# Nanobody variants against a Pseudomonas Ig-like protein

The target is a bacterial Ig-like domain-containing protein from Pseudomonas.

Target sequence: MSVDKNAVPAITSVKDDQGSEIPNGGATTATSVQLNGLAGAGENVQILDGVVVRGQVVATAAGHWALSLTGLTRAPHSITARGEAGFSPARTFTVIAGK

Starting nanobody, numbered sequentially along the chain: EVQLVESGGGLVQAGGSLRLSCAASGFTVGGRVMDWYRQAPGKQRVVVAGIDVESYLFYSNSVKGRFTISRDNAKNTVYLQMNSLKPEDTAVYYCAALYITPSGEIAPYWGQGTQVTVSS

All structures and binding effects described here are predicted by computation, not measured.

## E105S

What happens when serine replaces Glu105 in CDR3 of the starting nanobody, the initial baseline?

Result: The variant underperforms in silico. Glu105 rests against the target's Pro89 and Ala90 and hydrogen-bonds to the Ala90 backbone. Serine may be too short to do the same, though its complex cannot be modelled reliably.

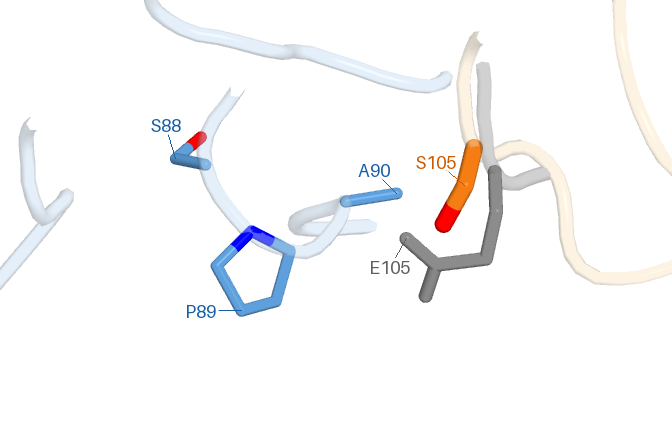
E105S beside target Ser88, Pro89 and Ala90, with the old side chain gray, the new one orange and target residues blue. Throughout, dashed lines are the polar contacts of just the one model drawn; some don't hold up in repeat predictions, and the text doesn't count them.

## V33L

How does lengthening Val33 in CDR1 to leucine affect the nanobody?

Result: It is expected to be a far stronger binder. Valine touches the target's Val51, whereas leucine reaches its Phe87, probably filling the space beside that ring and burying more nonpolar surface. V33L joins the baseline.

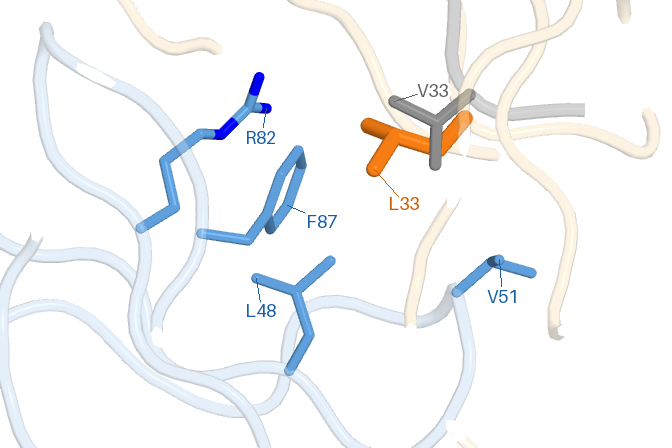
V33L with target Leu48, Val51, Arg82 and Phe87.

## L33N

What if the binder's new Leu33 becomes asparagine, similar in size but polar?

Result: Binding is less likely, by the model. Asn33 touches target Val51 and hydrogen-bonds to its backbone but gives up Phe87. New contacts elsewhere, with target Asn6, Gly42 and Asn44, do not compensate, suggesting that nonpolar packing matters more here. Leu33 stays.

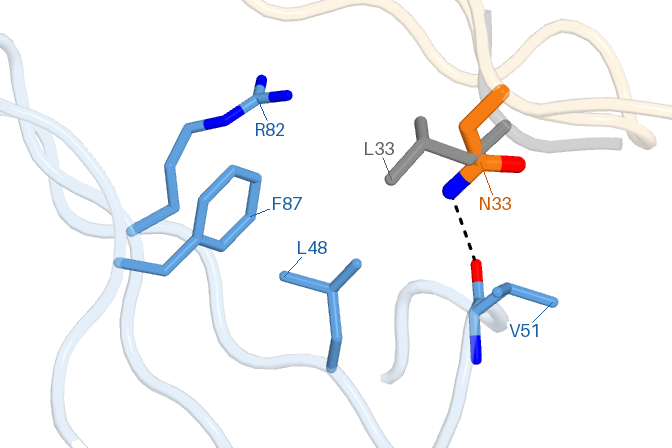
L33N among target Leu48, Val51, Arg82 and Phe87.

## D35L

How does leucine fare in place of Asp35 in CDR1?

Result: The variant underperforms the baseline by a wide margin in silico. Asp35 forms a salt bridge with Arg82 on a target strand. Leucine has no charge to pair with arginine, and no dependable binding arrangement emerges.

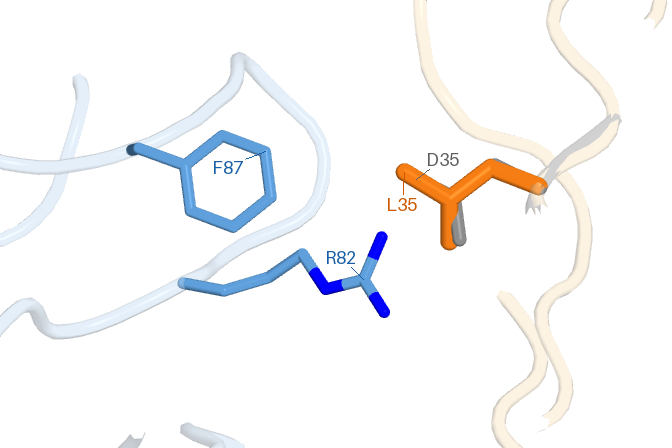
D35L laid onto the earlier design's pose, near target Arg82 and Phe87.

## S55D

What does a negative charge do at Ser55 in CDR2?

Result: Predicted binding is about the same. Neither serine nor aspartate keeps in contact with the target, which probably explains the indifference. The baseline retains serine.

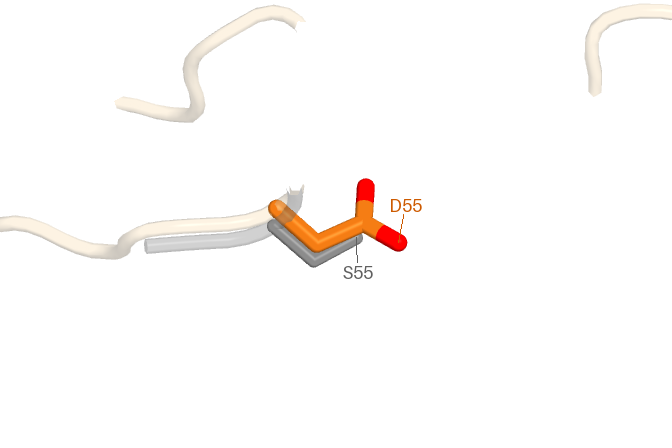
S55D, with no target residue near enough to draw.

## L57Y

What follows from exchanging Leu57 in CDR2 for tyrosine?

Result: The variant is about as likely to bind as the baseline, by the model. Both residues hydrogen-bond to target Gln46 through their own backbone, which needs no particular side chain. Leucine is kept.

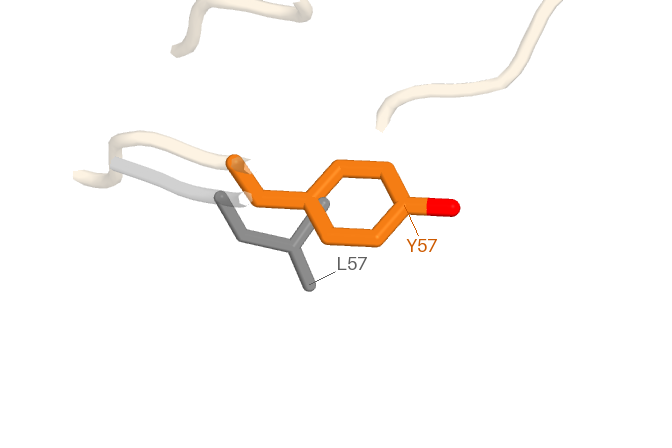
L57Y, with no target residue close enough to appear.

## G31D

How does the design respond when Gly31 in CDR1 becomes aspartate?

Result: It performs on a par with the baseline in silico. Neither residue steadily engages the target. In the framework, Gln44 gains packing against target Asn6, and Val46 replaces Ser60 against target Glu84, with no evident net effect. The mutation is not carried forward.

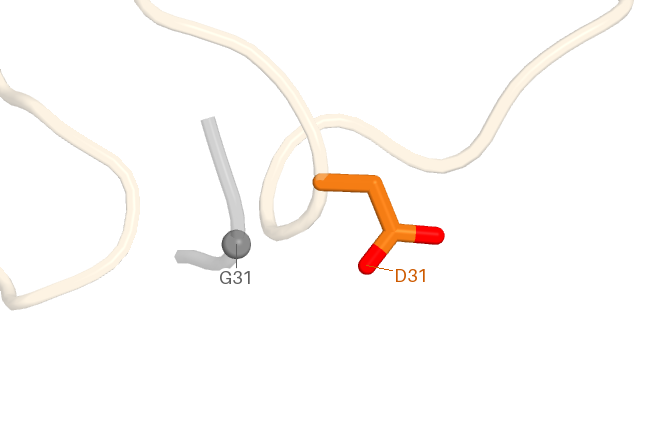
G31D, without any target residue in drawing range.

## G104N

What is the effect of placing asparagine at Gly104 in CDR3?

Result: A weaker binder is expected. The backbone hydrogen bond to target Ser78 persists, and asparagine adds a contact with target Thr92, so the contacts do not explain the decline. The loop may need a backbone shape that glycine adopts more easily.

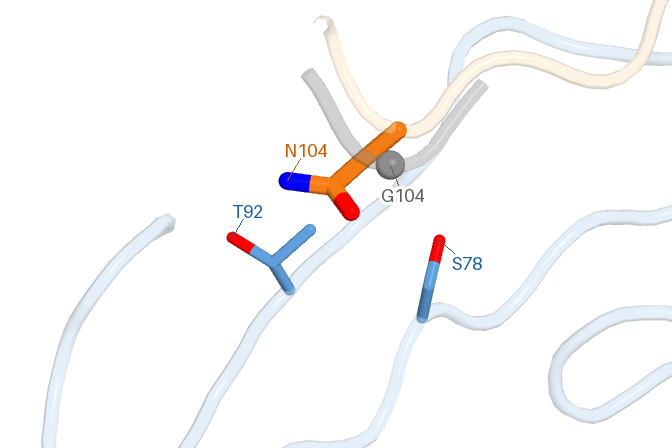
G104N next to target Ser78 and Thr92.

## D35N

What happens if the binder's Asp35 becomes its neutral amide, asparagine?

Result: By the model, the variant is far less likely to bind. It cannot be placed on the target with confidence. Because asparagine nearly matches aspartate in shape, the charge that pairs with target Arg82 appears to be what counts.

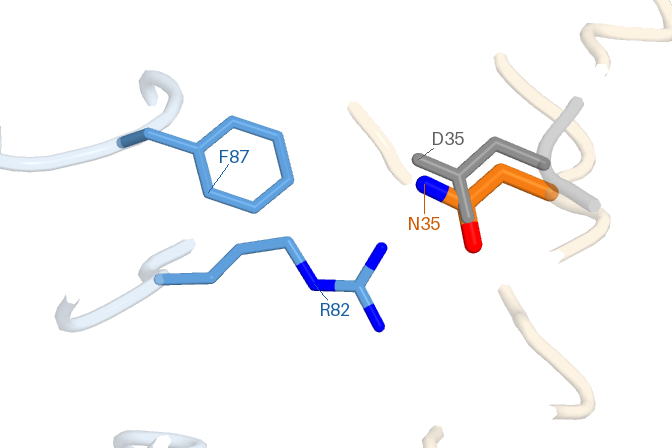
D35N near target Arg82 and Phe87.

## F58Q

How does glutamine compare with Phe58 in CDR2?

Result: The variant is expected to bind much more weakly. Phe58 lies against the target's Gln46 and Arg82. Glutamine still touches Gln46 and adds a hydrogen bond to it, but loses Arg82. Elsewhere, binder Leu33 picks up target Leu48, and binder Val46 takes over from Ser60 at target Glu84. A flat ring probably covers the arginine in a way that a flexible amide cannot.

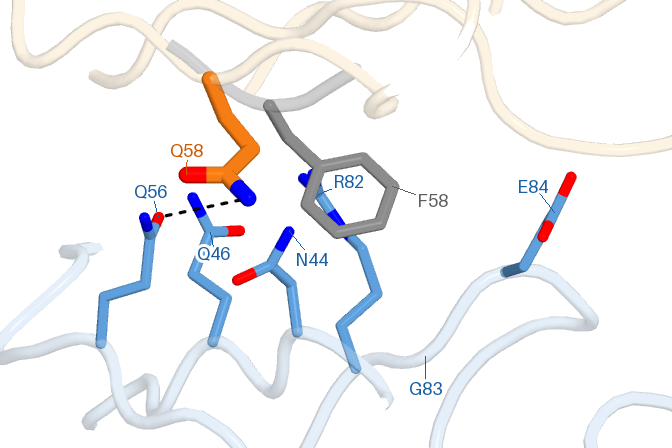
F58Q with target residues including Gln46, Arg82 and Glu84.

## E105Y

What does tyrosine do in place of Glu105 in CDR3?

Result: In silico, it falls far behind the baseline. Tyrosine still meets target Pro89 and Ala90, but the hydrogen bond to the Ala90 backbone disappears. Taken with E105S, this suggests that the site favors glutamate's combination of reach and a hydrogen-bond-accepting tip.

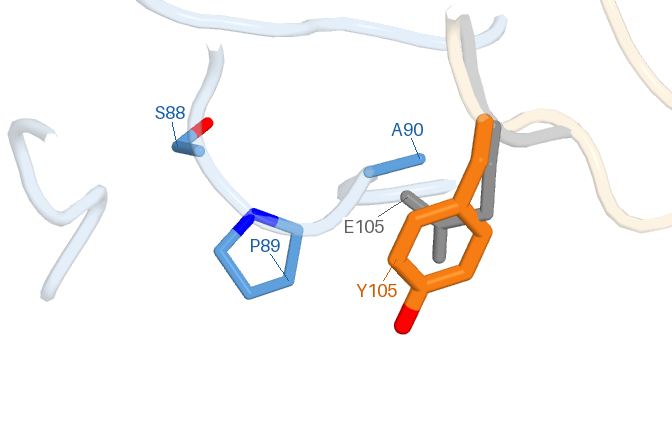
E105Y alongside target Ser88, Pro89 and Ala90.

## D52F

What comes of swapping Asp52 in CDR2 for phenylalanine?

Result: The variant outperforms the baseline in silico. Aspartate touches target Val53 and hydrogen-bonds to its backbone, while phenylalanine gives up that bond and covers both Val52 and Val53. These nonpolar strand residues plausibly suit a ring better than a charge.

Nearby, binder Tyr56 gains a hydrogen bond to the target's Arg54 backbone and contact with Gly55, and the backbone of binder Leu57 now bonds to target Gln56. The binder loses Val47's backbone bond with target Glu84 and Ile100's contact with target Val51. The baseline now carries V33L and D52F.

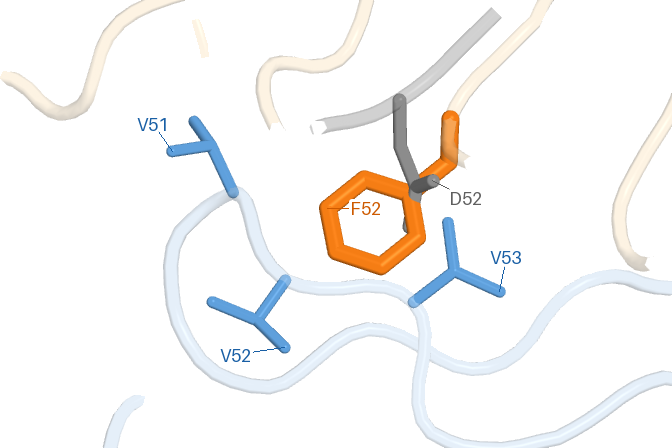
D52F beside target Val51, Val52 and Val53.

## F52V

What if the binder's Phe52 becomes valine, also nonpolar but smaller?

Result: Binding becomes far less likely, by the model. Valine only grazes target Val51 and Val53, and binder Tyr56 loses its hold on target Arg54, Gly55 and Gln56. Added packing by binder Leu33 and Ile100 does not make up for this. The position seems to need reach as well as hydrophobicity, and Phe52 stays.

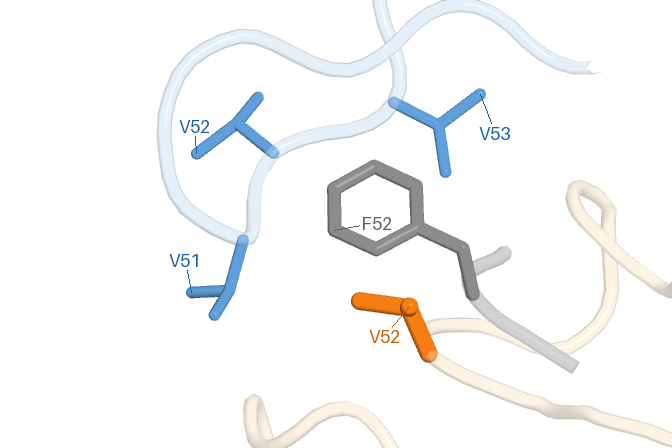
F52V with target Val51, Val52 and Val53.

## D35Y

How does an aromatic tyrosine fare at the binder's Asp35?

Result: The prediction is a much weaker binder, with no trustworthy arrangement on the target. Like leucine and asparagine, tyrosine cannot form the salt bridge to target Arg82, the likeliest common cause of their poor showing.

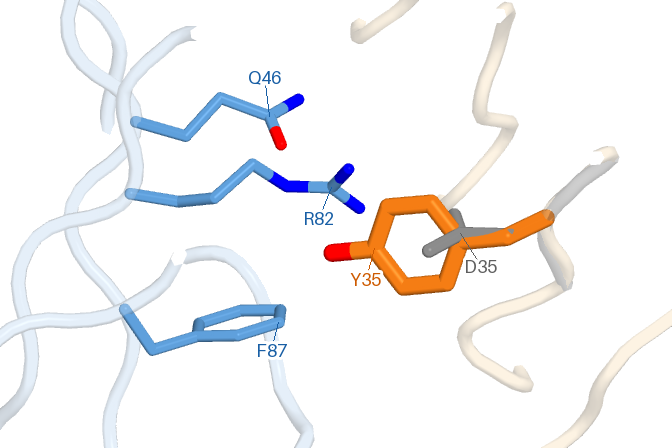
D35Y overlaid on the earlier design's pose, with target Gln46, Arg82 and Phe87.

## P108H

What changes when histidine replaces Pro108 in CDR3?

Result: The nanobody is more likely to bind, by the model. Proline makes no lasting target contact, whereas histidine settles against target Phe87, plausibly ring against ring. CDR1 also engages further: Arg32 meets target Val51, and Leu33 gains contact with target Leu48 and a backbone-to-backbone hydrogen bond with Val51. Binder Ile106 lets go of Leu48. P108H joins the baseline.

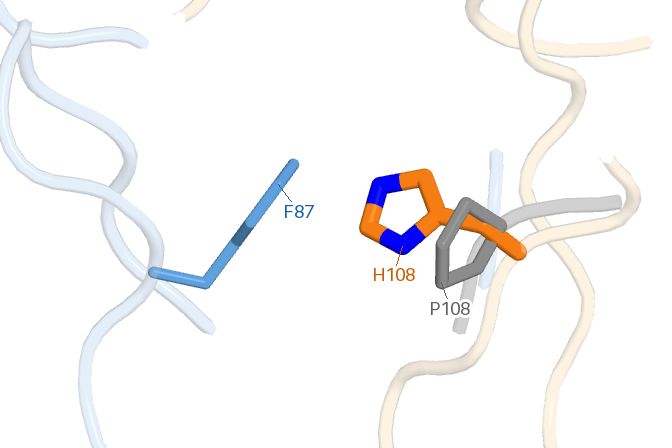
P108H next to target Phe87.

## L57F

On this baseline, what does phenylalanine do at Leu57 in CDR2?

Result: The variant underperforms in silico. The backbone hydrogen bond to target Gln56 survives, but binder Leu33 loses target Phe87 and binder Asn61 loses a hydrogen bond to target Glu84. The effect may be indirect, and since tyrosine is neutral on an earlier baseline, ring size alone does not explain it. Leu33 and Leu57 both remain in the baseline.

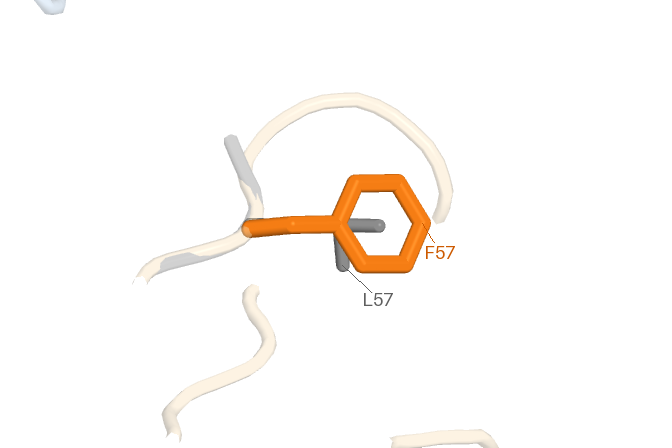
L57F, with no target residue sufficiently near to be shown.

## The final design and what the target wants

The best design combines V33L, D52F and P108H. It far outperforms the starting nanobody in silico, and its interface is predicted with confidence.

Final sequence: EVQLVESGGGLVQAGGSLRLSCAASGFTVGGRLMDWYRQAPGKQRVVVAGIFVESYLFYSNSVKGRFTISRDNAKNTVYLQMNSLKPEDTAVYYCAALYITPSGEIAHYWGQGTQVTVSS

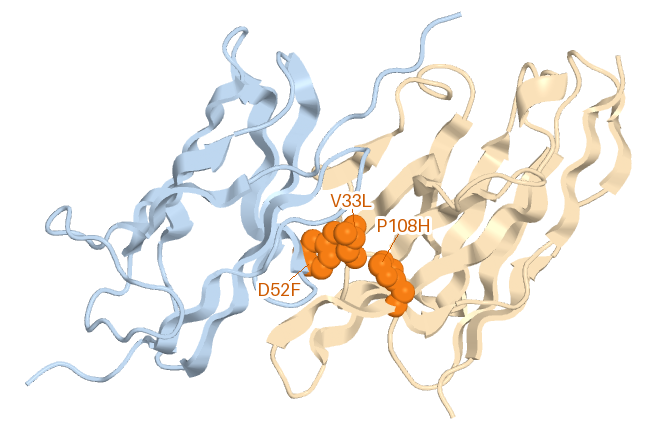
The final complex, with the target pale blue, the binder pale orange and the side chains of V33L, D52F and P108H as orange spheres.

The predictions favor a charge pair supported by nonpolar and aromatic packing. The target's Arg82 calls for aspartate at binder position 35 and a ring at 58. Its Val52 and Val53 suit a large nonpolar side chain such as Phe52, with binder Tyr56 alongside. The target's Val51 and Phe87 are covered by leucine at binder position 33, helped by Leu98, Ile100, Ile106 and a histidine ring at 108.

In CDR3, the model also prefers Gly104 and Glu105 to the replacements tried, although Glu105 is not among the final design's steady contacts. Binder positions 31 and 55 tolerate aspartate without benefit, and position 57 works through its backbone and gains nothing from a ring.

The predictions argue against neutralizing Asp35, shrinking Phe52, or trading the packing of Leu33 or Phe58 for a polar amide, even one that adds a hydrogen bond.